Designing a Nanobody Against a MerR-Family Regulator

The target is a MerR-family transcriptional regulator from the Brucella/Ochrobactrum group, and the sequence used may be only one domain of it. The site combines a long helical stretch with neighboring strands and loops, and it is rich in charged side chains. Every structure and binding outcome here is computed rather than measured.

Target sequence: MSMMTKREFLATSGLKGGTLEIWLRQEWIIPKRTAEGAVTFSDADIARARLIKELKKDFGANDAGVDVILHLLDQLHGMRRSLELLRVTLVEDRAKHGE

Starting nanobody: QVQLQESGGGLVQPGGSLTLSCAASGYTFSRYVTGWFRQAPGKENEGVAAINPNGIFTTYADSVKGRFTISRDNAKDTVYLRMNSLKPEDTAIYYCASAAAGPYLSSEYEYWGQGTQVTVSS

Residues are numbered sequentially along each chain, without an antibody numbering scheme. All substitutions are in the nanobody, and each trial is compared with the parent sequence, the best design up to that point.

What is the predicted verdict on Thr28Trp/Ala100Arg? Favorable: stronger binding. In CDR1, Thr28 packs only against target Glu27, whereas the broad tryptophan ring also covers Ile30, Pro31 and Arg33. In CDR3, Arg100 keeps alanine's backbone hydrogen bond to target Arg81, lies against Lys32 and forms a salt bridge with Asp45. Added surface and charge pairing could both help, and the trial cannot separate them. Both substitutions enter the parent sequence.

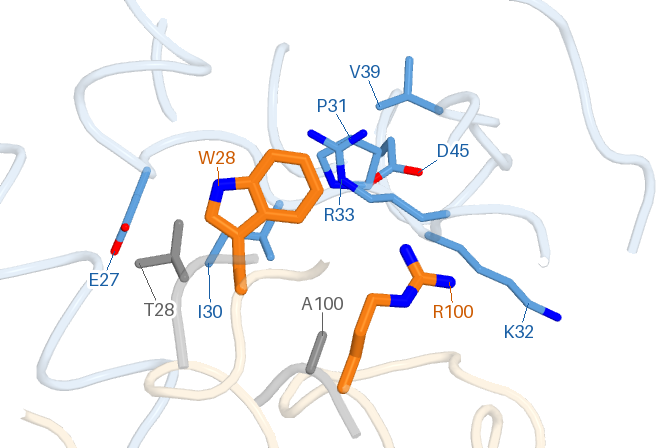
Thr28Trp/Ala100Arg near target Glu27, Ile30, Pro31, Arg33 and Asp45, with old side chains gray, new ones orange and target residues blue. The close-ups each come from a single predicted structure, whose polar contacts are dashed; the description keeps to bonds found in a majority of the models.

In short, what is the expected effect of Tyr27Phe/Ser107Ala? Much weaker binding. Tyr27 in CDR1 only grazes target Arg33, and Ser107 in CDR3 only grazes target Leu85 and Val88. Each substitution removes a hydroxyl group, and the variant has no reliable modelled pose. Such faint contacts do not explain the result, and both substitutions are dropped.

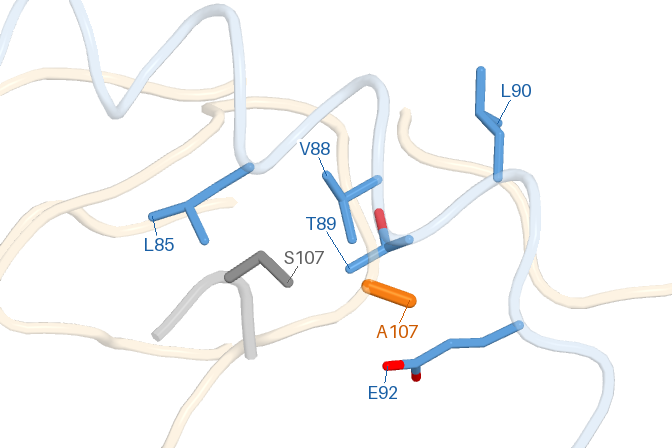
Ser107Ala, with the variant laid onto the earlier design's pose near target Leu85 and Val88.

Gain, loss or no change in predicted binding from Ser106His? Loss. The backbone of CDR3 Ser106 hydrogen-bonds to target Arg81, which histidine scarcely reaches. Nanobody Tyr109 picks up packing against target Val88, but the larger ring may shift the loop away from the arginine. Serine stays.

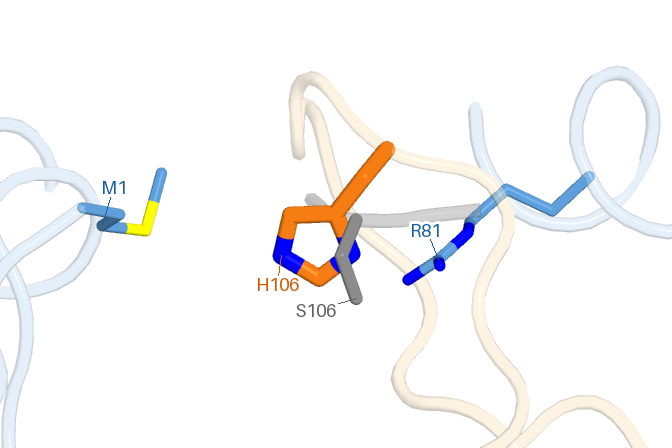
Ser106His beside target Met1 and Arg81.

Does Gly26Ser/Gly102Leu weaken or strengthen modelled binding? It weakens it. Gly26 in CDR1 and Gly102 in CDR3 make backbone hydrogen bonds to target Arg33 and Arg80, respectively. Both bonds disappear, although Leu102 packs against target Arg48, and nanobody Trp28 slips off target Pro31 and Arg33. Glycine permits backbone shapes that other residues resist, which may matter at either position. Both glycines are kept.

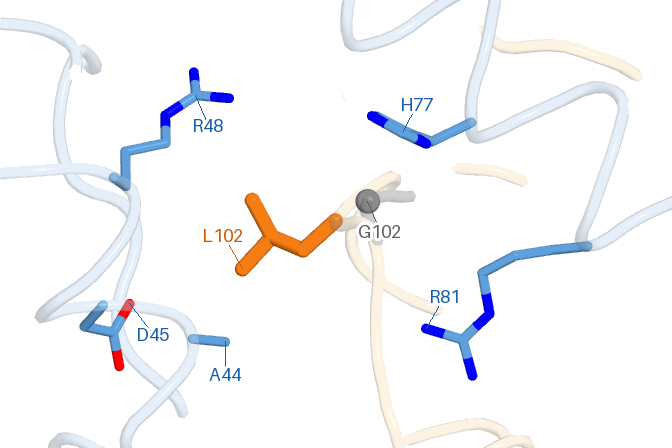
Gly102Leu among target Asp45, Arg48, His77 and Arg81.

Is the Trp28Lys/Pro103His variant predicted to bind worse than the parent sequence? Yes, it is worse. Lys28 forms a salt bridge with target Glu27 but gives up the ring's coverage of Ile30, Pro31 and Arg33. In CDR3, His103 trades proline's packing on target His77 for contact with Met1 and Ala44 and a hydrogen bond to Ser42. Nanobody Gly102 loses its bond to target Arg80, while Tyr104 gains one. The new polar contacts apparently do not repay the lost packing, and the parent sequence stands.

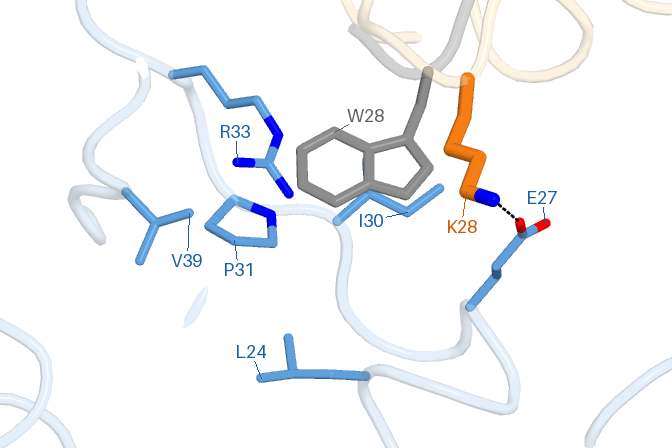
Trp28Lys near target Glu27, Ile30, Pro31 and Arg33.

How does the prediction judge Pro53Leu/Leu105Val? Favorably: binding is stronger. In CDR2, Pro53 merely brushes target Gln75 and Gly78, while the longer leucine packs against Asp74. In CDR3, Leu105 hardly meets the target, whereas Val105 makes a backbone hydrogen bond to target Arg81. Framework Val2 also gains a backbone bond with target Ala35, though nanobody Asn52 and Asn54 give up some bonds around target Gln75 and Met79. Either substitution may seat the loops better, and both join the parent sequence.

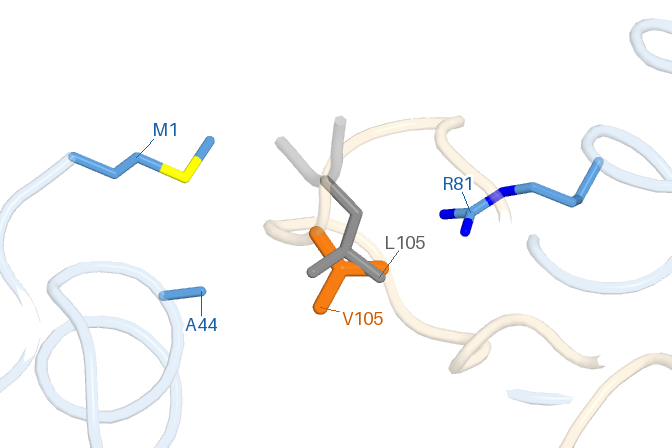
Leu105Val near target Ala44 and Arg81.

Briefly, what is Trp28Thr/Arg31Asp expected to do to binding? Diminish it greatly. No dependable pose emerges. In the parent sequence, CDR1 Arg31 forms salt bridges with target Glu27 and Asp74 and packs against Ile30. Aspartate would set a negative charge between those acids, probably outweighing any relief from arginine's closeness to target Arg48. The tryptophan ring goes at the same time, so the blame cannot be divided. Neither substitution is kept.

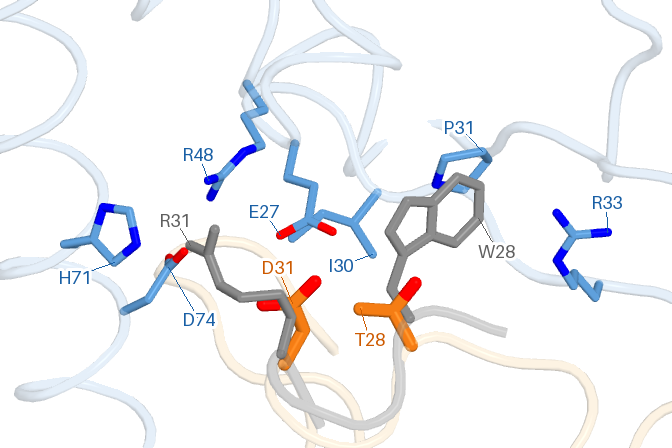
Arg31Asp and Trp28Thr near target Glu27, Ile30, Arg48 and Asp74.

Does Ser106Thr/Tyr111Glu bring a predicted gain, a loss or no change? A loss. Thr106 has no lasting contact with the target, although the backbone bond to target Arg81 reappears at nanobody Ser107. At the end of CDR3, Tyr111 hydrogen-bonds to the backbone of target Arg33, while glutamate only skims Lys32 without forming a salt bridge. Nanobody Val2 and Trp28 also lose their packing on target Arg33, suggesting that this whole edge of the interface loosens. The parent sequence is unchanged.

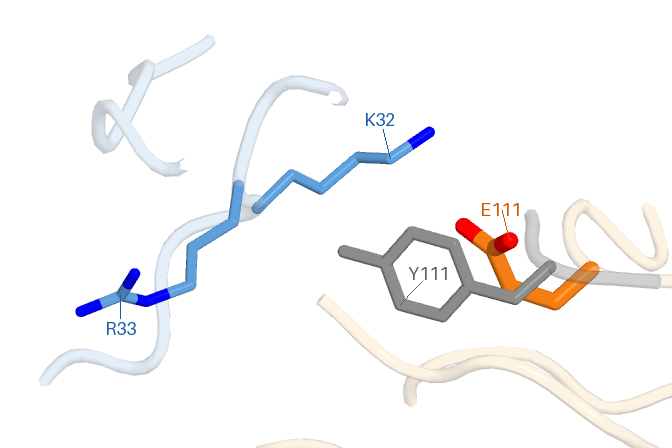
Tyr111Glu beside target Lys32 and Arg33.

Is Tyr27Arg modelled to weaken or strengthen binding? It weakens it greatly. Tyrosine has little contact with target Arg33, but arginine puts a like charge close to it. Nanobody Val2 loses its hold on target Arg33 and Ala35, and new contacts elsewhere, including a salt bridge from framework Glu44 to target Lys96, do not compensate. Repulsion may contribute. Since the variant carrying Phe27 also fares badly, tyrosine itself may support the loop's shape. It stays.

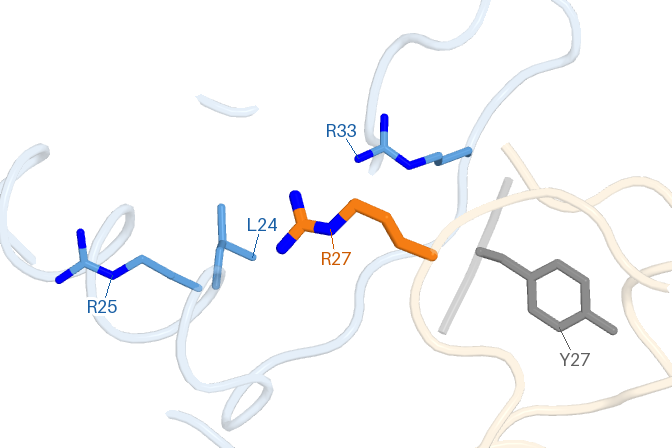
Tyr27Arg near target Arg25 and Arg33, with the old nanobody laid onto the new pose.

Is Ser30Val/Tyr111Phe expected to bind worse than the parent sequence? Yes, far worse. The prediction cannot place this variant with confidence. Ser30 in CDR1 is only in glancing contact with target Glu27, while phenylalanine lacks the hydroxyl that lets Tyr111 bond to the backbone of target Arg33. Losing that bond is a plausible cause, consistent with the Glu111 variant, but valine may also contribute. Both substitutions are discarded.

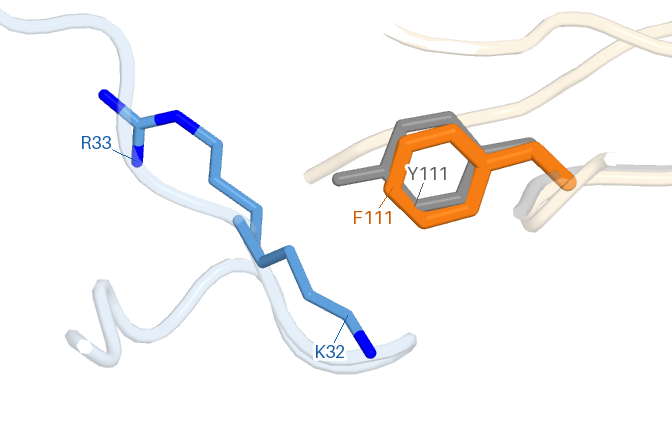
Tyr111Phe, with the variant laid onto the earlier design's pose beside target Lys32 and Arg33.

What is the computed verdict on Leu53Asn/Arg100Asn? Unfavorable: weaker binding. Asn53 only skirts target Asp74, where leucine packs. Asn100 preserves a hydrogen bond that Arg100 makes to the backbone of target Ile30, but loses the Asp45 salt bridge, the Lys32 packing and the backbone bond to Arg81. Asparagine seems a poor stand-in for leucine's greasy bulk or arginine's reach and charge, though their shares are unknown. Leucine and arginine remain.

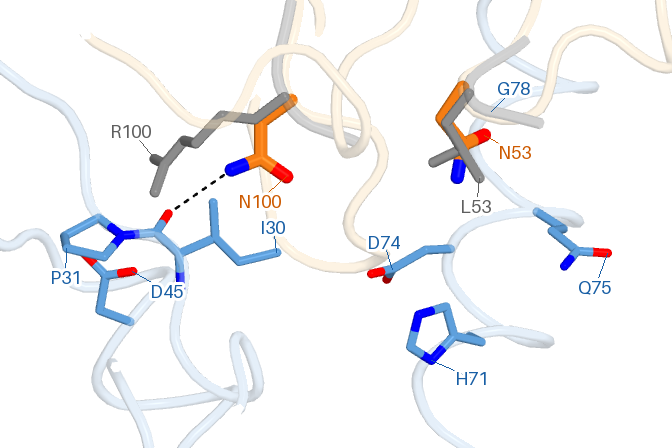
Arg100Asn and Leu53Asn near target Ile30, Asp45, Asp74 and Gln75.

What effect is expected from Ser30Arg/Ser107Trp? Essentially none. Arg30 finds no stable partner, even with target Glu27 nearby, and Trp107 touches target Arg81 and Glu84 as lightly as serine does. Nanobody Tyr109 loses its packing on target Leu85. Both positions appear to lie at the fringe, where these large side chains fit without helping. The parent sequence is retained.

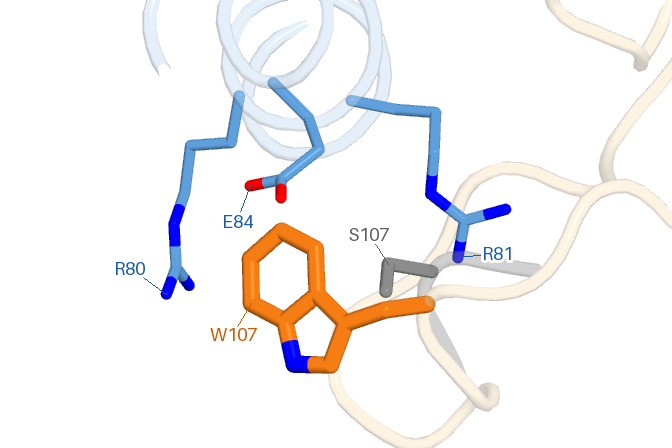
Ser107Trp near target Arg80, Arg81 and Glu84.

Predicted gain, loss or no change from Val33Gln? A large loss. Val33 in CDR1 packs against Gly78 and Arg81 on the target helix. Glutamine adds hydrogen bonds to target Arg81 and Ser82 but loses the Gly78 contact, and nanobody Tyr109 comes off target Leu85. A glycine leaves a shallow hollow on a helix, which compact, nonpolar valine probably fills better than a long polar side chain. Valine stays.

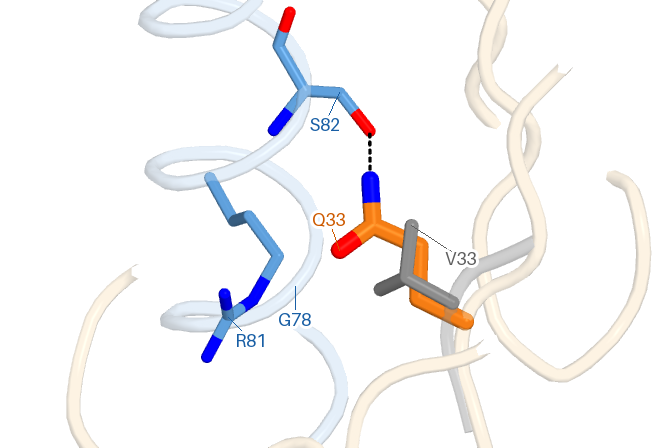
Val33Gln facing target Gly78, Arg81 and Ser82.

Does Leu53Gly weaken or strengthen predicted binding? It weakens it sharply. The variant has no trustworthy pose. Glycine removes the side chain that packs on target Asp74 and makes CDR2 more flexible. Proline and asparagine also make little contact here yet still give a pose, so flexibility may add to the cost of lost packing. Leucine is kept.

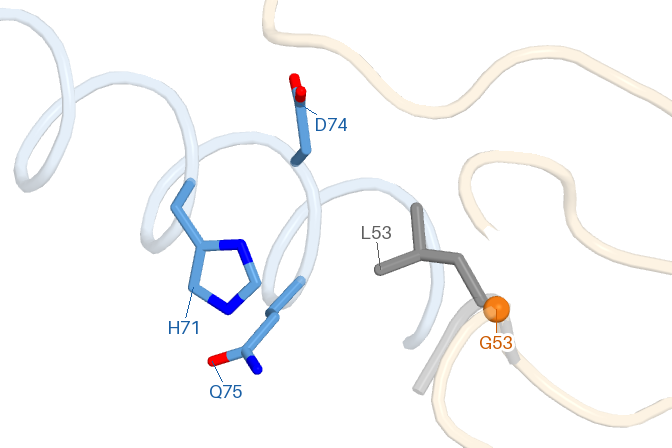
Leu53Gly near target His71, Asp74 and Gln75.

Is the Asn52His/Thr59Leu variant modelled as a worse binder than the parent sequence? Yes, much worse. Both positions lie in CDR2. His52 preserves asparagine's bond to the backbone of target Gln75 and its packing on Gly78 and Met79. Leu59 still packs on target Ser82, Leu83 and Leu86, but cannot make threonine's hydrogen bond to the Ser82 backbone. Nanobody Leu53 and Phe57 lose contact with target Asp74 and Leu83, respectively. Despite new CDR3 backbone bonds, the extra bulk may pry CDR2 from the helix. Neither substitution is adopted.

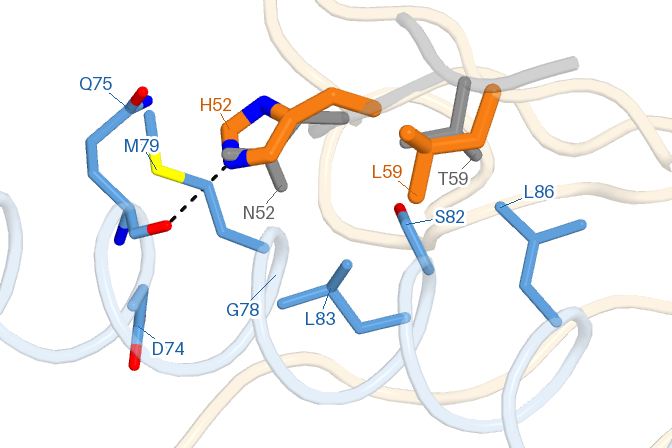
Asn52His/Thr59Leu along target Gln75, Gly78, Met79, Ser82, Leu83 and Leu86.

What is the predicted verdict on Tyr104Glu? Favorable: stronger binding. Tyr104 in CDR3 packs against target Ala44, Ala47, Arg48 and Leu51. Glutamate gives that up for a salt bridge with target Lys32 and a backbone hydrogen bond to Arg80. Nanobody Gly102 also bonds to target Arg80, and Ala101 settles against target His77. An acid seems to suit these basic surroundings, perhaps offsetting the new closeness of nanobody Arg100 to target Lys32. The substitution joins the parent sequence.

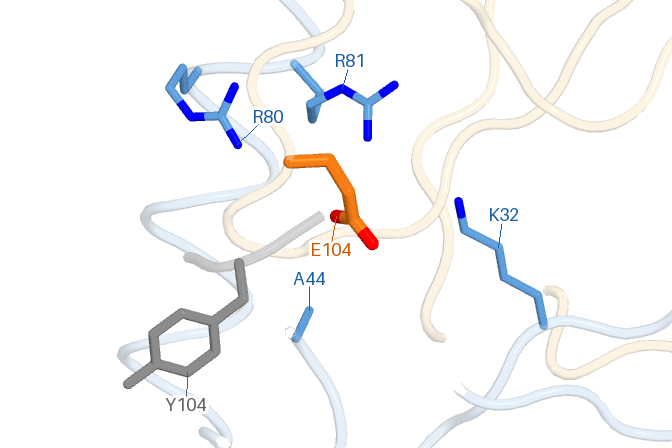
Tyr104Glu near target Lys32, Ala44, Arg80 and Arg81, with the old nanobody laid onto the new pose.

The best design overall carries Thr28Trp/Pro53Leu/Ala100Arg/Tyr104Glu/Leu105Val. It is predicted to bind far better than the starting nanobody, with moderate confidence in the modelled interface.

Final nanobody: QVQLQESGGGLVQPGGSLTLSCAASGYWFSRYVTGWFRQAPGKENEGVAAINLNGIFTTYADSVKGRFTISRDNAKDTVYLRMNSLKPEDTAIYYCASARAGPEVSSEYEYWGQGTQVTVSS

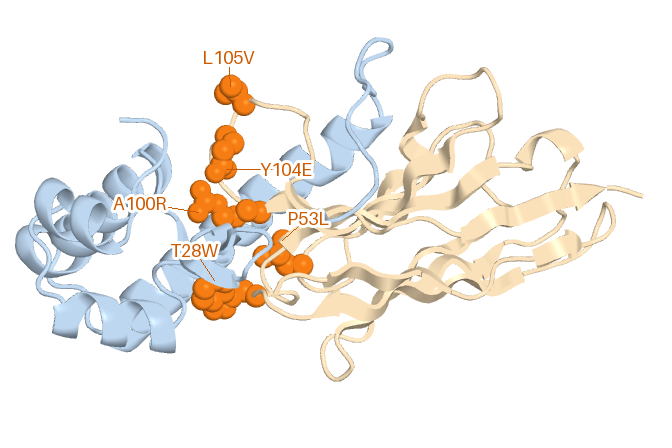
The whole final complex, with the target pale blue, the nanobody pale orange and side chains that differ from the start as orange spheres.

Around the target's loop and strand from Glu27 to Arg33, the predictions favor a broad aromatic ring at nanobody position 28, a positive residue at 31 to bridge target Glu27 and Asp74, and tyrosine at 111 to bond with the target backbone. Against the long helix, they favor compact, nonpolar Val33, a hydrophobic side chain such as Leu53, and modestly sized polar Asn52 and Thr59 on the nanobody. In CDR3, they favor Arg100 paired with target Asp45, Glu104 paired with target Lys32, and a backbone able to hydrogen-bond with target Arg80 and Arg81, as in designs with Gly102, Val105 and Ser106. Several of these preferences rest on paired substitutions and are correspondingly less certain.

The predictions argue against replacing nanobody Tyr27 or the glycines at 26 and 102, putting an acid at 31 or glycine at 53, enlarging Ser106, and crowding the helix from positions 33, 52 and 59. They also suggest that a new hydrogen bond or salt bridge is no guarantee of improvement when it displaces close packing.